# Designing a minibinder for a bacterial 2Fe-2S ferredoxin

The target is a bacterial 2Fe-2S ferredoxin: MKAINITFTFQDGQPDQTHVAAEGESVLDVALNNNIQLQHNCGGVCGCSTCHVYIEQGENDLPEISDAEEDFIDRAENPRINSRLACQCVVQGGTSDLVVRIPPQHFLGH

The starting binder is: PPLASKEEIKEFIQELKNFIKEQGLAETRAGAYALRKFRKSIKKLKKEGKATKAALRILLIKYKKLVLILKKILEAQ

Predicted structure:
Amino acid sequence: MKAINITFTFQDGQPDQTHVAAEGESVLDVALNNNIQLQHNCGGVCGCSTCHVYIEQGENDLPEISDAEEDFIDRAENPRINSRLACQCVVQGGTSDLVVRIPPQHFLGH
Amino acid sequence: PPLASKEEIKEFIQELKNFIKEQGLAETRAGAYALRKFRKSIKKLKKEGKATKAALRILLIKYKKLVLILKKILEAQ
């Protein structure tokens, strides 16, 4: 059994948080389990661009980005070369500690 | 000529990422676009059985040139 640390940093200036992630959990799962605000309109099935995050450390140990994920990232606000969808960033055997930056979230209604 | 390994392909992708960062485009849509197109082009070469190290080097040079063009376009705005 292998666990890693995910450190979340926040573009809106919230203080960093570090949480333990187990093999089989996604970055989205860990964020939601620890009450981190992260939009996820597709429920984690790669059907939208709303769980968009930046992987600042550990990206090479995450599952290979699929064409579908790439297409949804093209629709995201402010895509970067380290953009991923948090629901697709599943911790696997061999995954190193992650640093994940959360872009500003627009959860609340109008 | 032998096909590039999975690890060698990752190295080529990392090299373009590093180049995009060096040009100041890592946080731009243009930089993200260039990287996406590079990855898609690699997948195409793999499907055709043509993803040798030499072919990936040529492709890398092509995409480094694209990054420089995009940089100049952004600077002109």

All structures and effects on binding described here are computed predictions, not measurements.

## Step 1: R29→Y

Is R29→Y likely to hurt the interaction? Yes, it is predicted to. In the binder's second helix, R29 hydrogen-bonds to the backbone of target D74 and A76 and rests against P79. Tyrosine keeps only the P79 contact, so the lost hydrogen bonds probably matter. The starting design remains the running best.

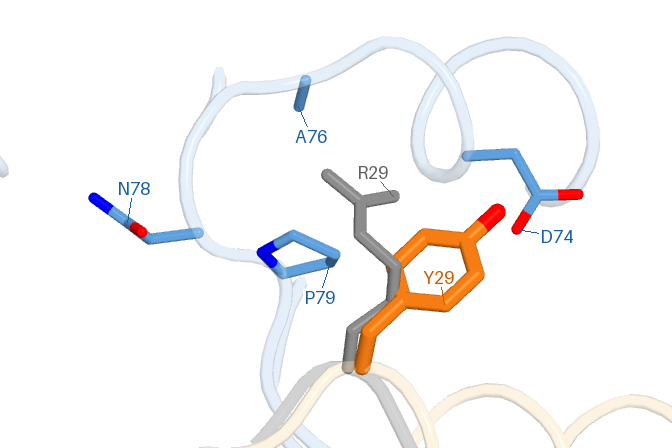
R29→Y beside target D74, A76 and P79, with the old side chain gray, the new one orange and target residues blue. Throughout, dashed lines are the polar contacts of just the one model drawn; the description keeps to bonds found in a majority of the models.

## Step 2: A32→E

Would A32→E make the binder better? Probably not; predicted binding is weaker. Alanine, also in helix 2, sits against target P79 and R80. Glutamate keeps these contacts but brings its negative charge near target D74. Repulsion, extra length or both may be responsible, and A32 stays.

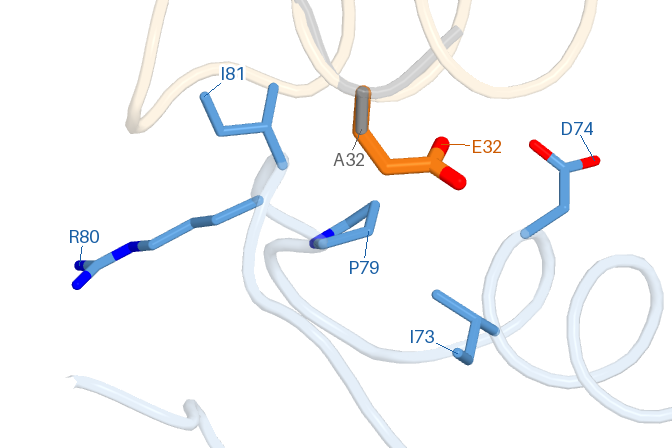
A32→E near target D74, P79 and R80.

## Step 3: K43→R

Would one anticipate a drop in predicted binding from K43→R? No, better binding is predicted. This helix 2 lysine forms a salt bridge with target D67. Arginine's broad charged tip bridges to both D67 and E70 and hydrogen-bonds to the I65 backbone, while the side chain lies along S66, D67 and E70. The variant becomes the running best.

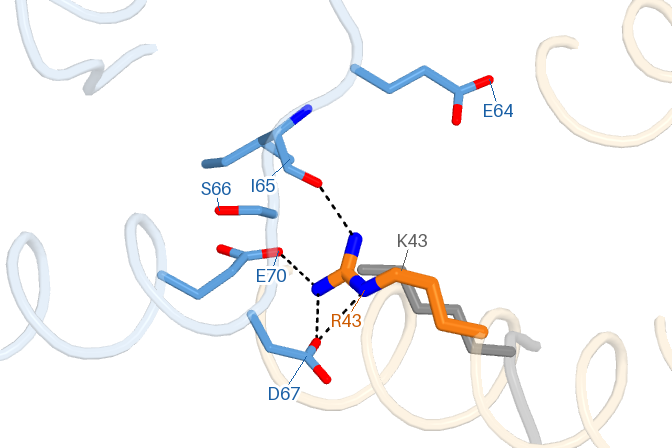
K43→R with target I65, S66, D67 and E70.

## Step 4: L35→F

Could L35→F harm the interaction? Yes, the model suggests so. Leucine and phenylalanine both contact target I81 from helix 2, and binder K17 also meets I81 in the variant. The contacts do not explain the decline, though a rigid ring may fit less comfortably. L35 is retained.

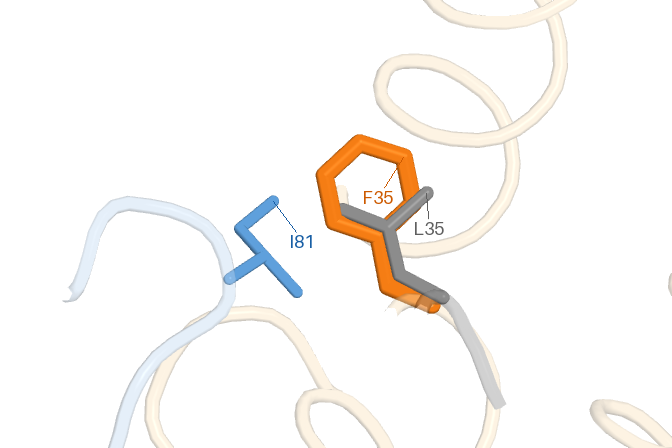
L35→F next to target I81.

## Step 5: R29→F/R39→Y

Would R29→F/R39→Y improve the binder? Probably not; it looks far worse, with no reliable binding arrangement predicted. Aromatic rings replace both R29, with its backbone hydrogen bonds, and R39, which touches target I65 and pairs with E70 from helix 2. The blame cannot be divided, and both arginines stay.

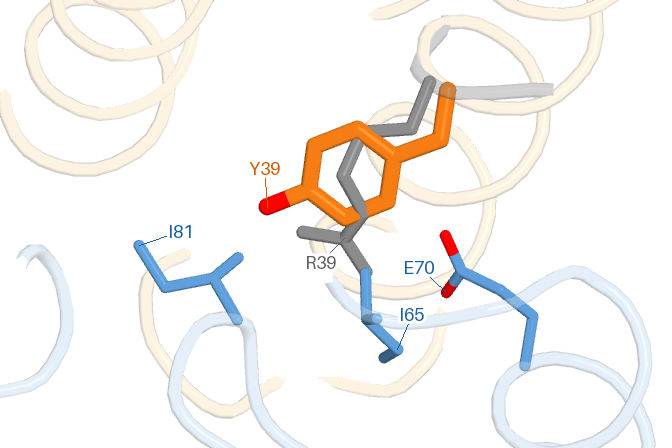
R39→Y near target I65 and E70, with the variant laid onto the earlier design's pose.

## Step 6: R43→T

Should R43→T be expected to bind less well than the running best? Yes, weaker binding is predicted. Threonine is short and uncharged, and only grazes target D67. The salt bridges to D67 and E70 and the hydrogen bond to I65 disappear, suggesting that this position needs reach and positive charge. R43 is kept.

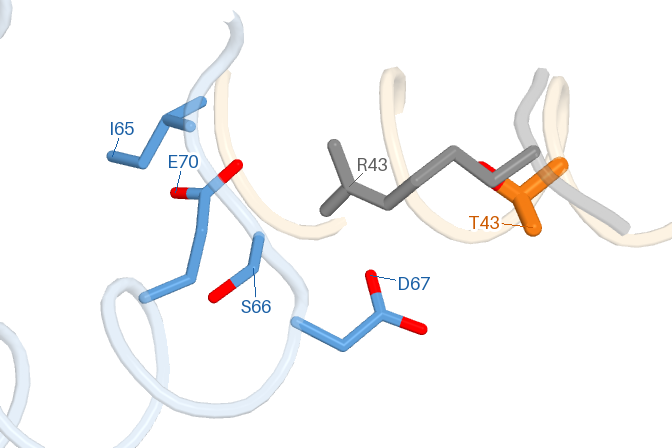
R43→T with target I65, D67 and E70.

## Step 7: K10→T/R39→K

Is K10→T/R39→K likely to hurt? Yes, the predicted loss is large. In helix 1, threonine sits against target N60 more closely than K10 does. At 39, however, lysine gives up arginine's E70 salt bridge and only brushes target E59, I65 and E70. That seems the likelier cause, but neither mutation is tested alone. Both are dropped.

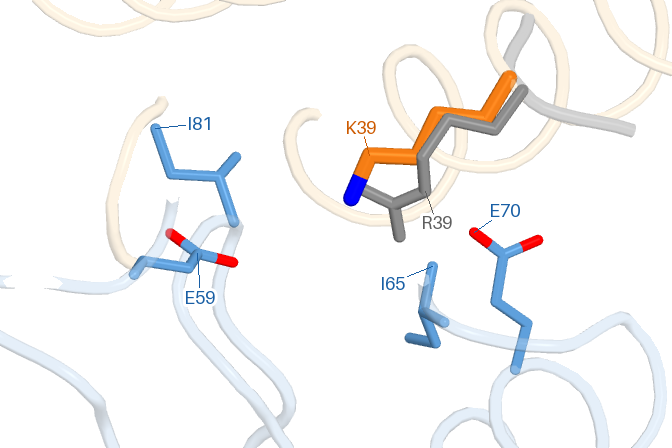
R39→K near target E59, I65 and E70.

## Step 8: K6→E/R36→I

Would K6→E/R36→I make the binder better? Probably, yes, according to the prediction. In helix 2, isoleucine gives up R36's salt bridge to target D74, but still contacts E70 and D74 and adds hydrophobic I73. In helix 1, K6 hardly reaches target E64, and glutamate puts a like charge near it. Binder E27 also loses its salt bridge to target R80.

The new hydrophobic contact may outweigh these costs, though neither mutation can be credited alone. Both enter the running best.

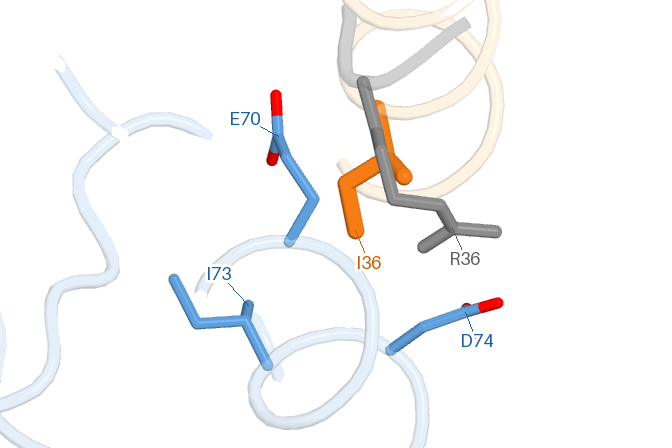
R36→I against target E70, I73 and D74.

## Step 9: E27→K

Would one anticipate lower predicted affinity from E27→K? Yes, a decline is predicted. E27, in the loop between the binder's first two helices, lies against target R80. Lysine does too, but sets positive charge beside positive charge. Binder R29 loses its hydrogen bond to target D74 and binder I36 leaves I73; new salt bridges from K40 and R43 apparently do not compensate. E27 stays.

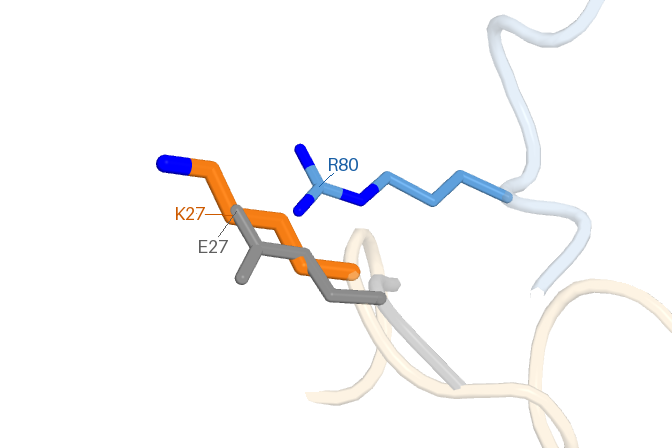
E27→K beside target R80.

## Step 10: K40→L

Might K40→L damage the interaction? Yes, it is predicted to do so severely. From helix 2, K40 contacts target E70 and forms a salt bridge with D71. Leucine scarcely reaches D71 and offers this acidic surface no complementary charge, which probably explains the loss. K40 remains.

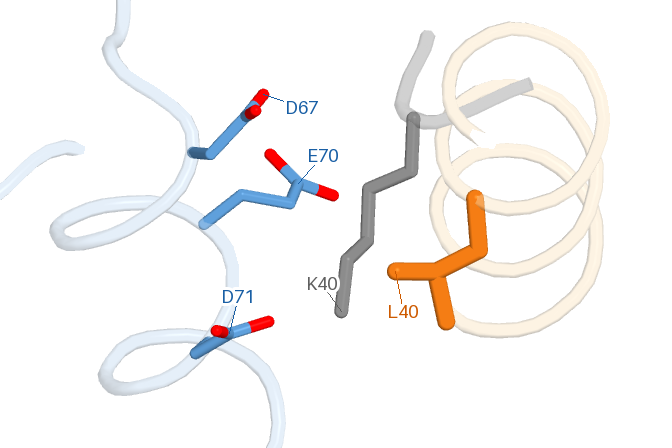
K40→L near target E70 and D71.

## Step 11: E27→V/T28→I

Would E27→V/T28→I give a better binder? Probably not; it looks far worse, and the model cannot place it with confidence. In the running best, these loop residues rest on target R80 and skim P79, respectively. Two branched hydrophobic side chains might disturb the loop, but their separate effects are unknown. Neither is adopted.

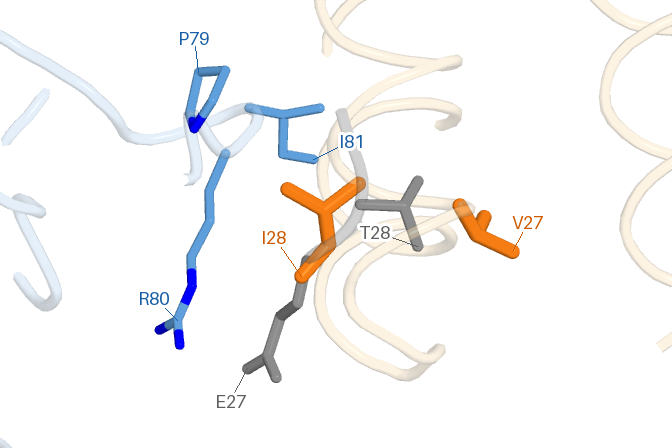
E27→V/T28→I near target P79, R80 and I81, with the variant laid onto the earlier design's pose.

## Step 12: E27→Y

Is E27→Y expected to bind less well? Yes, much weaker binding is predicted. Tyrosine still lies against target R80, but binder R29 loses its hydrogen bonds to D74 and A76, and binder K40 leaves E70. Binder Y33 now meets target P79, and K40 and R43 gain salt bridges, suggesting that the ring shifts the interface unfavorably. E27 is retained.

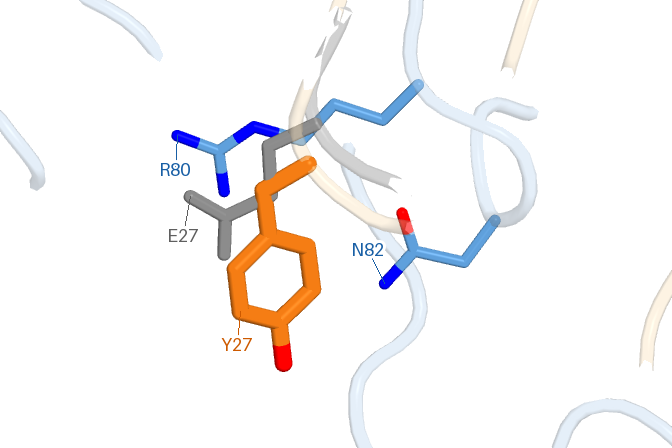
E27→Y beside target R80 and N82.

## Step 13: A32→Q

Is A32→Q likely to hurt the interaction? Yes, greatly: no dependable complex is predicted. Glutamine is about glutamate's size but neutral, so charge alone cannot explain both results at 32. The space by target P79 and R80 probably suits long polar side chains poorly. Alanine stays.

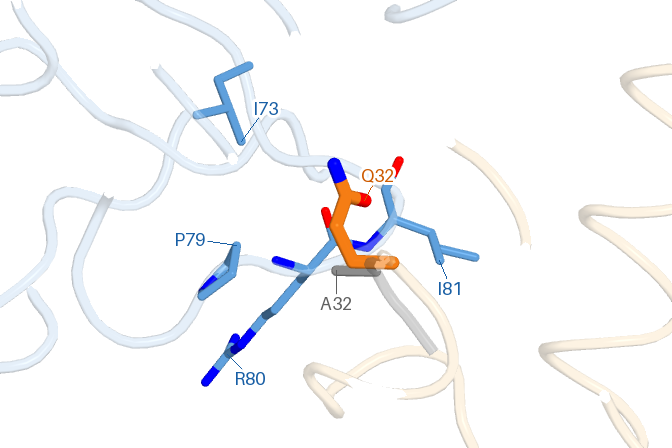
A32→Q among target I73, P79, R80 and I81.

## Step 14: E27→S/K40→R

Would E27→S/K40→R make the binder better? Probably not; predicted binding looks about the same. Serine keeps the contact with target R80. Arginine preserves the D71 salt bridge and trades contact with E70 for a salt bridge and backbone hydrogen bond to target D67. Both may be harmless, or their effects may cancel. The running best is unchanged.

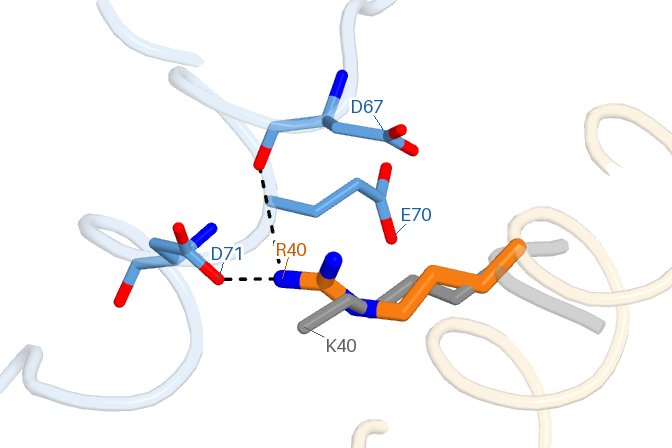
K40→R with target D67, E70 and D71.

## Step 15: A32→V

Would one anticipate a drop in computed affinity from A32→V? No, stronger binding is predicted. Valine keeps alanine's contacts with target P79 and R80 and also reaches I81. Compact and nonpolar, it seems to fill a space that glutamate and glutamine suit poorly.

Elsewhere, binder E27 regains its R80 salt bridge, K17 meets target I81 and K10 hydrogen-bonds to the target N60 backbone, although I36 loses I73. V32 joins the running best.

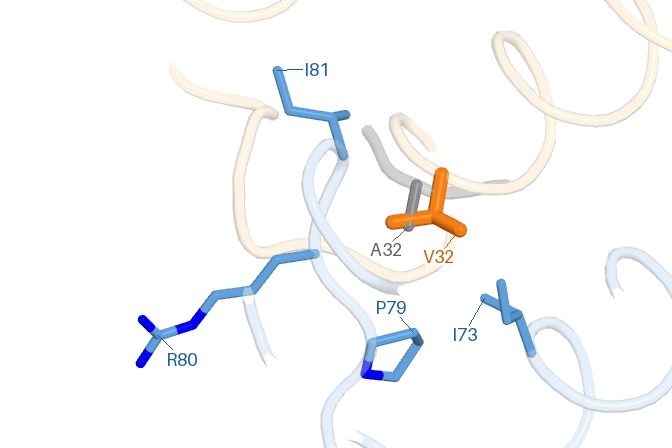
A32→V against target P79, R80 and I81.

## Step 16: Q14→M

Could Q14→M hurt the interaction? No, it is predicted to stay about the same. In the running best, this helix 1 glutamine only grazes target N60, as does methionine. With so little contact, its chemistry probably matters little. Q14 is kept.

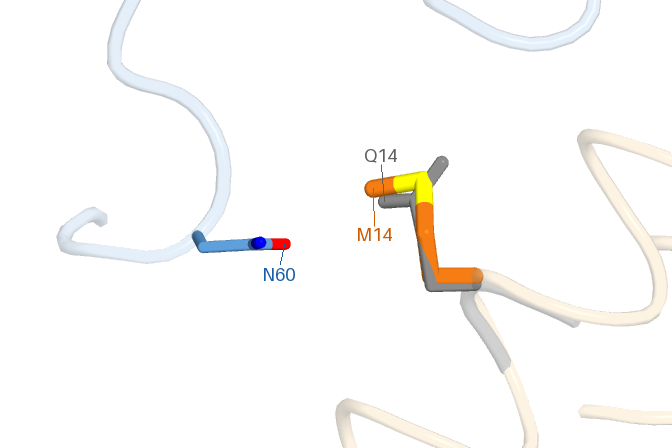
Q14→M near target N60.

## Step 17: E27→G/K40→S

Would E27→G/K40→S improve the binder? Probably not; it looks far worse, and its predicted placement is uncertain. Glycine removes the side chain that pairs with target R80, while serine lacks the reach and charge to pair with D71. Either could contribute, and neither is carried forward.

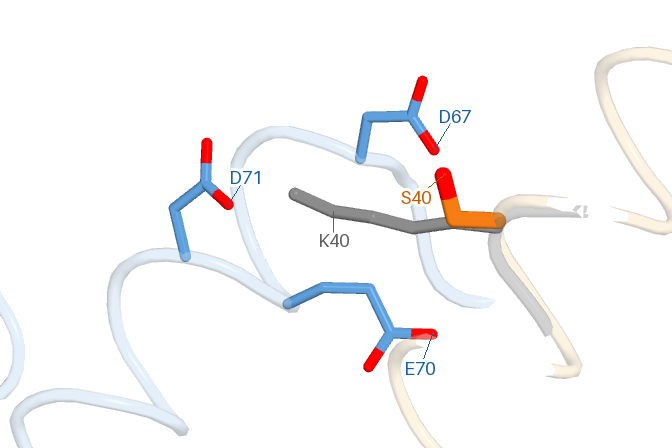
K40→S near target D67, E70 and D71, with the variant laid onto the earlier design's pose.

## What this target wants from a binder

The overall best design carries K6→E/A32→V/R36→I/K43→R. It is predicted to bind far better than the start, with a confidently modelled interface.

Its sequence is: PPLASEEEIKEFIQELKNFIKEQGLAETRAGVYALIKFRKSIRKLKKEGKATKAALRILLIKYKKLVLILKKILEAQ

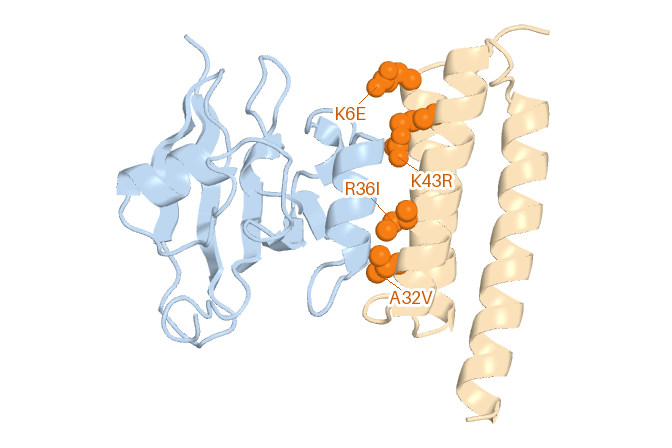
The whole final complex, with the target pale blue, the binder pale orange and side chains that differ from the start as orange spheres.

The predictions favor long, positive side chains facing the target's acidic D67, E70 and D71: arginine at binder positions 39 and 43, and lysine or possibly arginine at 40. Charge alone may not suffice, since lysine does less well at 43 and appears in a much poorer variant at 39. Isoleucine is accommodated at 36, although its benefit is never separated from that of E6.

Around target P79, R80 and I81, the predictions favor a close nonpolar fit, with valine at binder 32 and leucine at 35. Binder K17, I20 and A26 also surround I81, with A26 forming a backbone hydrogen bond to it and K17 pairing with target E59. Arginine is favored at 29, where it holds the backbone of target D74 and A76. Glutamate at 27 complements target R80, though serine is tolerated alongside binder R40.

The predictions argue against long polar residues at 32, the aromatic rings tried at 27, 29 and 35, positive charge at 27, and short or uncharged replacements at 40 and 43.